The site on ALG13, a subunit of UDP-N-acetylglucosamine transferase, poses a problem of mixed chemistry. Its helices present greasy side chains next to acidic ones, and an adjoining loop exposes backbone groups. An 82-residue helical minibinder has to cover the first kind of surface while finding partners for the others. All structures and binding outcomes here are computed and could be mistaken.

Target: MGKTVFVTVGTTSFDDLISCVSAKETVRILKGLGYNRLILQIGRGTIEPAPCCTSDFLLEFFRYKDSLVEDIKSADLVISHAGAGSCLETLGEGKPLIVVINEQLMSNHQIELAKQLYKDGHLYYCTCSTIGNTLQTMNLSALKNFSPGKPENFAAFLDKVVGMK

Starting binder, the initial lead: MRRRLKRALRRISRIVKPAIESSSIEALKRAQRRIFDLEERYKKRLKADGDDDDEDDVKLLKKIRTQLRIYIMRVELSRRRA

Residues numbered up to 82 are the binder's; every higher number is the target's.

Trial 1 evaluates I70H, R74N and R80Q, and the resulting binder is predicted to be far looser than the current lead. On helix 3, I70 sits among L113, Q116, L117 and F146, R74 hydrogen-bonds to H122 and the S147 backbone, and R80 rests against L88. The variant cannot be placed reliably, perhaps because histidine is too polar for the first site and asparagine too short for the second.

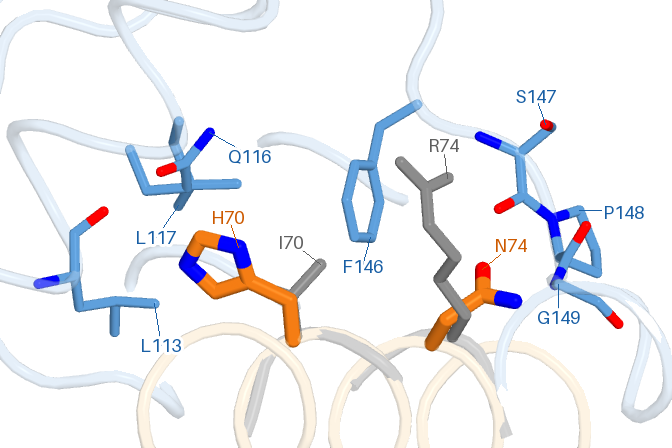
R74N and I70H overlaid on the earlier pose near L113, L117 and F146, with old side chains gray, new ones orange and target residues blue. Each close-up shows one of several predicted models, with close polar atoms joined by dashes; only those that persist from model to model count as bonds in the text.

In trial 2, the K6M, L60T, R74H variant is modelled as a weaker binder. M6 gains contact with V162, but T60 only grazes V161, and H74 keeps the S147 bond while losing H122 and P148. Shorter reach at 60 or 74 may outweigh the gain.

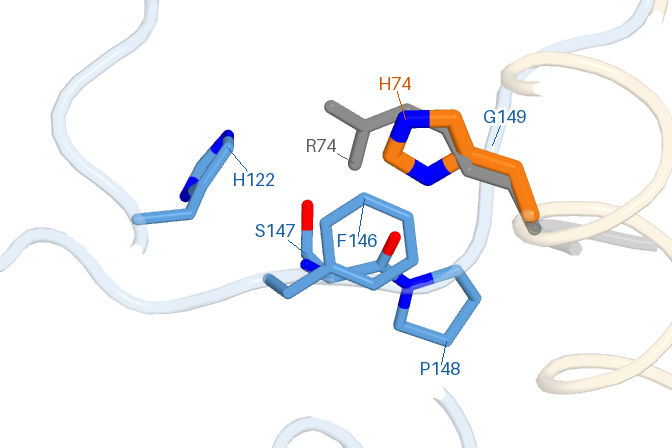
R74H with H122 and the F146–G149 loop.

The short version for trial 3, R65K, R74V and L77F: much worse predicted binding. K65 loses H109 and the E112 salt bridge, and V74 cannot make arginine's hydrogen bonds. F77 leaves the F146–P148 stretch for G85 and L88, while I70 loses Q116 and L117, suggesting that helix 3 has shifted.

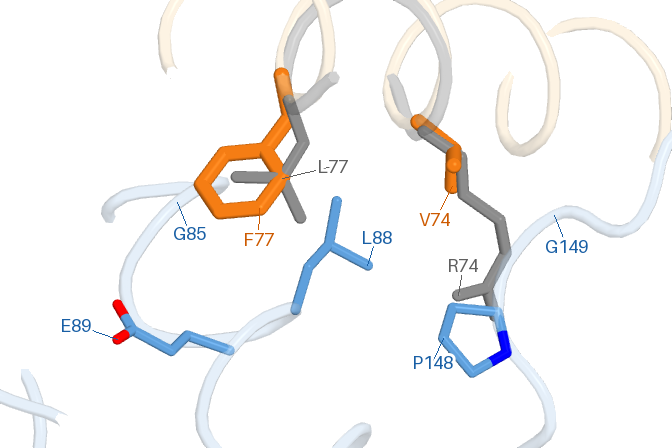
R74V and L77F near G85, L88 and P148, with the old binder overlaid on the new pose.

Set against the current lead, trial 4's R10K, V16T, K62E variant is predicted to bind equivalently. K10 skims V162 as arginine does, and T16 keeps L158 but loses F154. E62 swaps a salt bridge with E112 for a like-charge encounter, so that bridge seems dispensable.

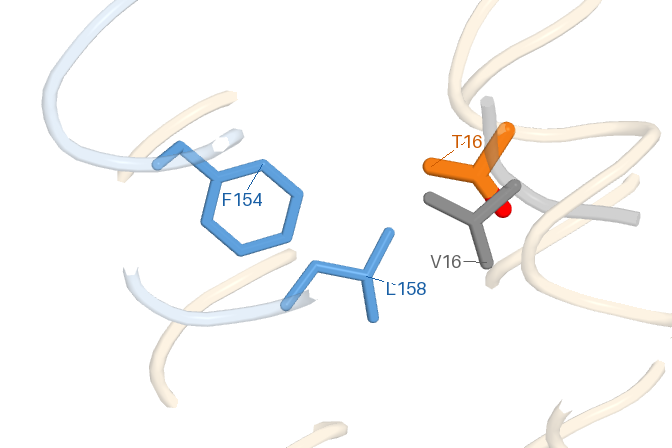
V16T beside F154 and L158.

Trial 5, L60K, I70N and M73I: a large predicted regression. No dependable pose emerges. L60 normally covers V161, and M73 reaches among C87, L88, L113 and F146. Polar groups at 60 and 70 may suit their greasy surroundings poorly, and branched isoleucine may not follow methionine's path.

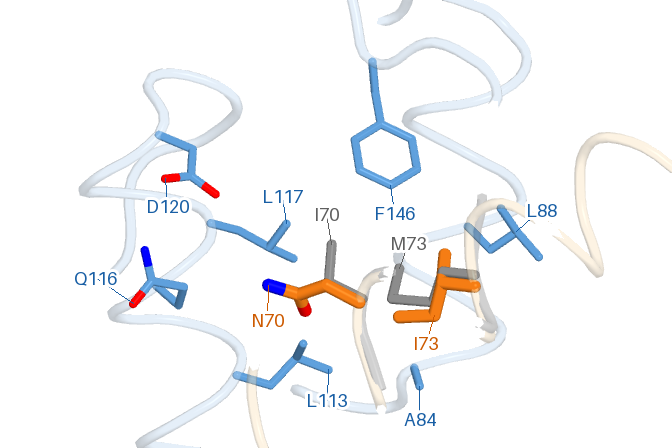
M73I and I70N overlaid on the earlier pose near L88, L113, L117 and F146.

Trial 6 evaluates S13Y, Q67L and L68M, and the binder is predicted to be about as tight as the current lead. On helix 1, Y13 extends beyond L158 to V162 and M164 and hydrogen-bonds to D159. L67 adds Q116, and M68 retains F154. The contacts do not explain why this extra coverage brings no gain.

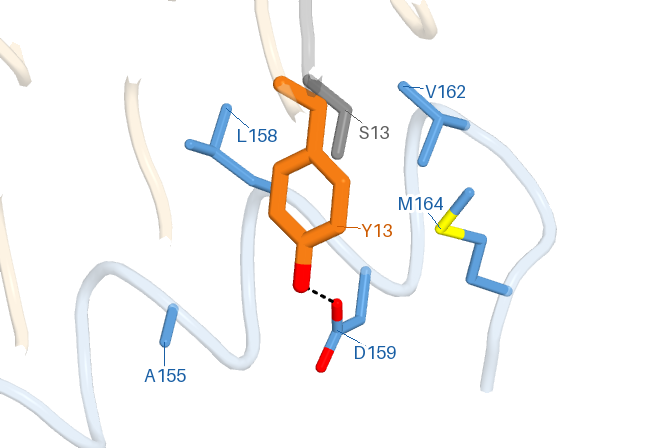
S13Y with L158, D159, V162 and M164.

In trial 7, the V16I, K17H, R81Q variant is modelled as essentially no different in binding. I16 keeps F154 and L158. H17 replaces the D159 salt bridge with a hydrogen bond and meets A155, while Q81 gives up the bond to the G92 backbone. Gains and losses may cancel.

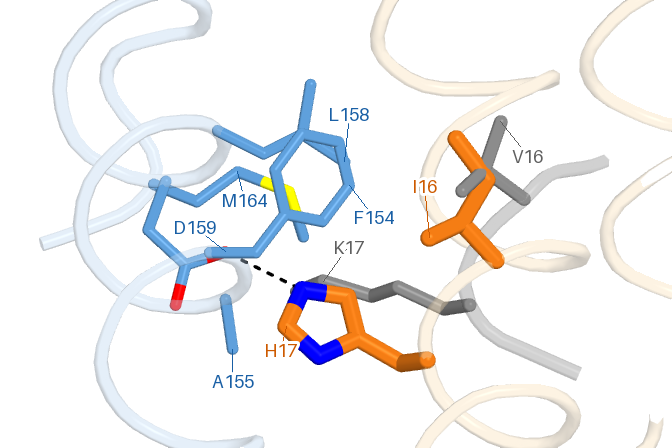
V16I and K17H near F154, A155, L158 and D159.

The short version for trial 8, I20V, R65K and L68M: little change in predicted binding. The smaller V20 keeps P151 but loses F154 and A155, K65 drops the E112 bridge, and M68 stays against F154. The lost contacts appear expendable here.

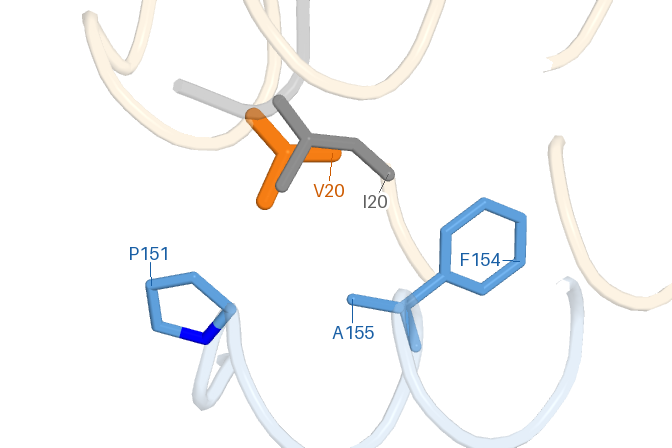
I20V beside P151, F154 and A155.

Trial 9's L9Y, S13E, R65K variant is a predicted equivalent of the current lead. Y9 takes over leucine's contact with V162, and E13 loses L158. K65 hydrogen-bonds to H109 without bridging to E112, which makes this edit an unlikely sole cause of trial 3's decline.

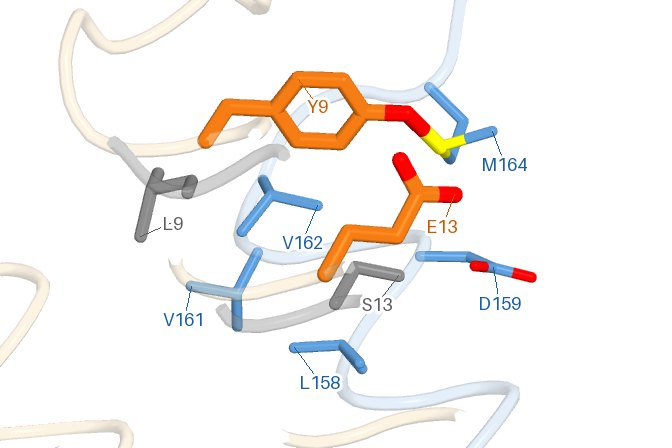
L9Y and S13E near L158, D159 and V162.

Trial 10, I20Y, I64M and I70S: a steep predicted regression. The binder's placement becomes uncertain. Tyrosine may crowd the P151 patch, and methionine alters the shape facing F157 and V161. Small, polar serine probably underfills the I70 site; every polar replacement there has accompanied this outcome, though never alone.

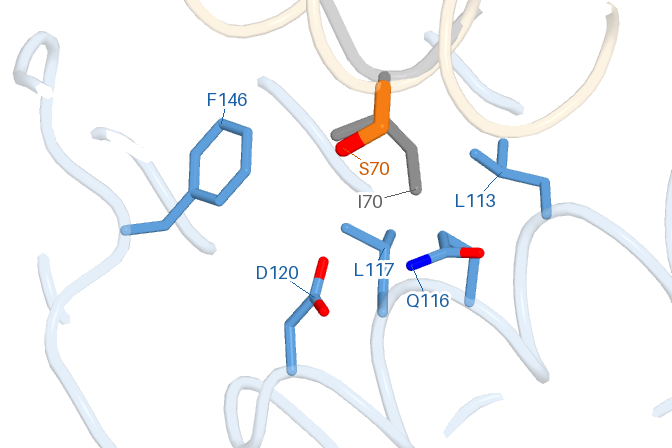
I70S among L113, Q116, L117 and F146.

Trial 11 evaluates V16A, M73E and L77A, and the binder is predicted to be far looser, with no trustworthy pose. The alanines remove carbon that covers F154 and L158 from position 16 and the F146 loop from position 77. Glutamate brings charge into methionine's hydrophobic niche, plausibly at a high cost in lost hydration.

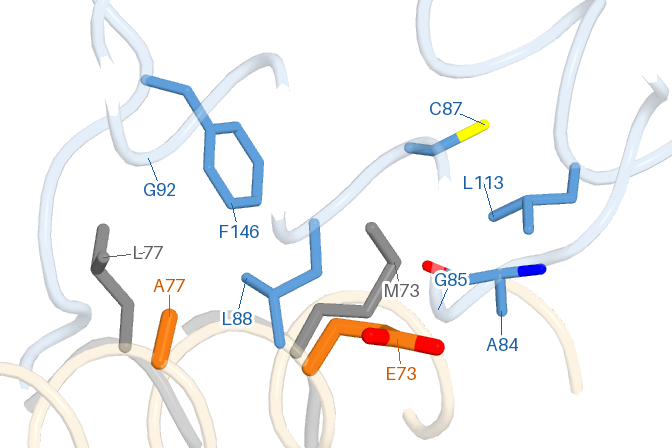
M73E and L77A overlaid on the earlier pose near C87, L88, L113 and F146.

In trial 12, the V16L, K17H, S78A variant is modelled as a stronger binder. L16 holds L158 but loses F154, H17 lies against A155 and L158 while bonding to D159, and A78 meets P148 more fully than serine. K17H also appears in the neutral trial 7, so it may need these partners or contribute little. All three edits carry forward into the current lead.

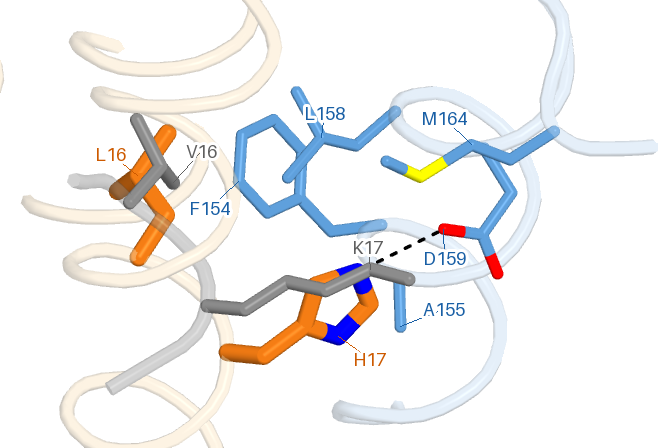
K17H and V16L near F154, A155, L158 and D159.

The short version for trial 13, I20Y, L60E and I64L: worse predicted binding. Y20 loses P151, F154 and A155, E60 loses V161, and L64 moves from V161 to F157. L16 and H17 also shed contacts, as though the bulky tyrosine displaces helix 1.

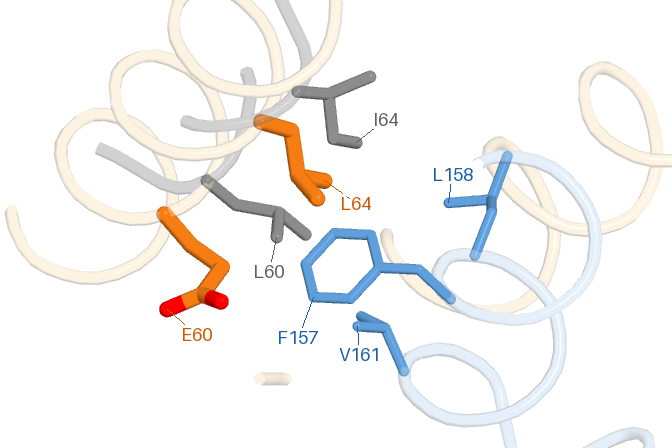
I64L and L60E near F157, L158 and V161.

Against the current lead, trial 14's F36I, I64A, L77I variant is predicted to bind more weakly. I36, on helix 2, retains H109, but A64 loses V161 and only brushes F154 and F157. I77 trades S147 and P148 for L88 and L91. Too little bulk at 64 or altered branching at 77 could be responsible.

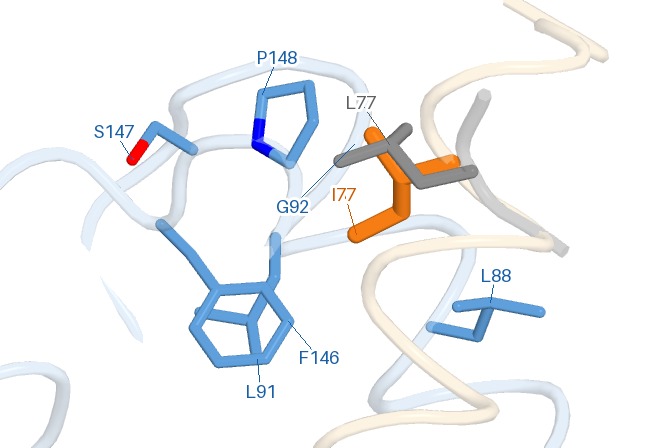
L77I between L88, L91 and the F146–P148 stretch.

Trial 15, I20V, R74V and R81M: a large predicted regression. V20 scarcely reaches P151, M81 loses the G92 bond, and V74 keeps F146 and P148 but neither hydrogen bond. Since I20V and a change at 81 are tolerated elsewhere, R74V is the likeliest cause.

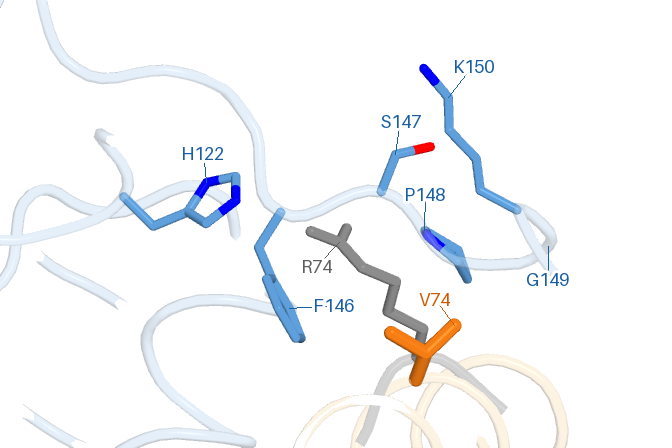
R74V with H122, F146, S147 and P148.

Trial 16 evaluates L9Y, R80T and R81E, and the binder is predicted to be looser than the current lead. Y9 firms up contact with V162, but T80 loses L88, and E81 cannot donate a hydrogen bond to G92. L9Y is tolerated in trial 9, which points toward the two lost arginines.

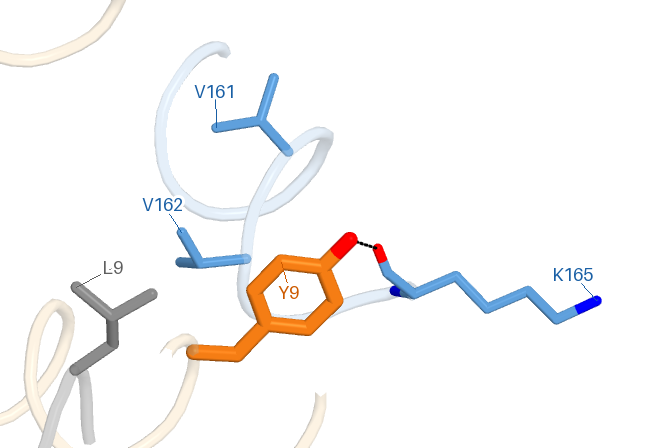
L9Y near V161, V162 and K165, with the old binder overlaid on the new pose.

In trial 17, the S13V, F36I, I64V variant is modelled as a stronger binder. V13 spans L158 and V162, where serine reaches only L158, a plausible hydrophobic gain. I36 retains H109, and V64 lightly touches F157, L158 and V161. R10 gains a bond to the V162 backbone, while R74 loses H122, so that bond seems inessential. No edit is isolated, and all three carry forward.

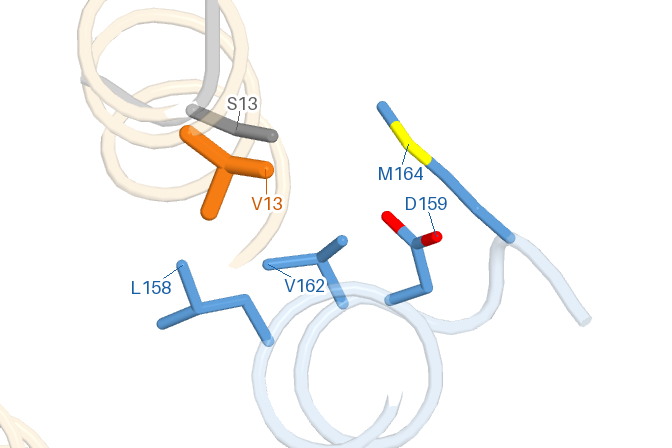
S13V with L158, D159, V162 and M164.

This variant is the best overall. It carries S13V, V16L, K17H, F36I, I64V and S78A, has a confidently modelled interface, and is predicted to bind far better than the start.

Final binder: MRRRLKRALRRIVRILHPAIESSSIEALKRAQRRIIDLEERYKKRLKADGDDDDEDDVKLLKKVRTQLRIYIMRVELARRRA

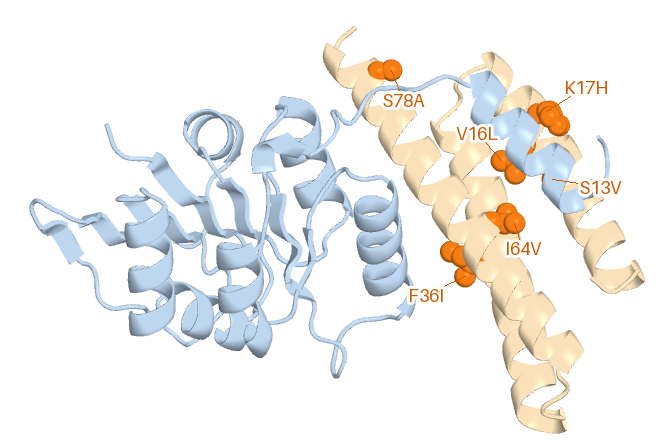
The final complex, with the target pale blue, the binder pale orange and the changed side chains as orange spheres.

With every edit tested in combination, the assignments remain inferences. The predictions favor an interface carried by helix 3: hydrophobic I70 and flexible M73 against L113 and F146, leucine at 77 along the loop, and arginine at 74 reaching the S147 backbone. They also favor keeping L60 on V161 and R80 on L88. Around that core, they favor modest nonpolar side chains at 13, 16, 20, 64 and 78, and accept histidine at 17 beside D159. The salt bridges to E112 look optional. They disfavor polar residues at 60 and 70, charge at 73, shorter side chains at 74, tyrosine at 20, and reshaping or trimming L77.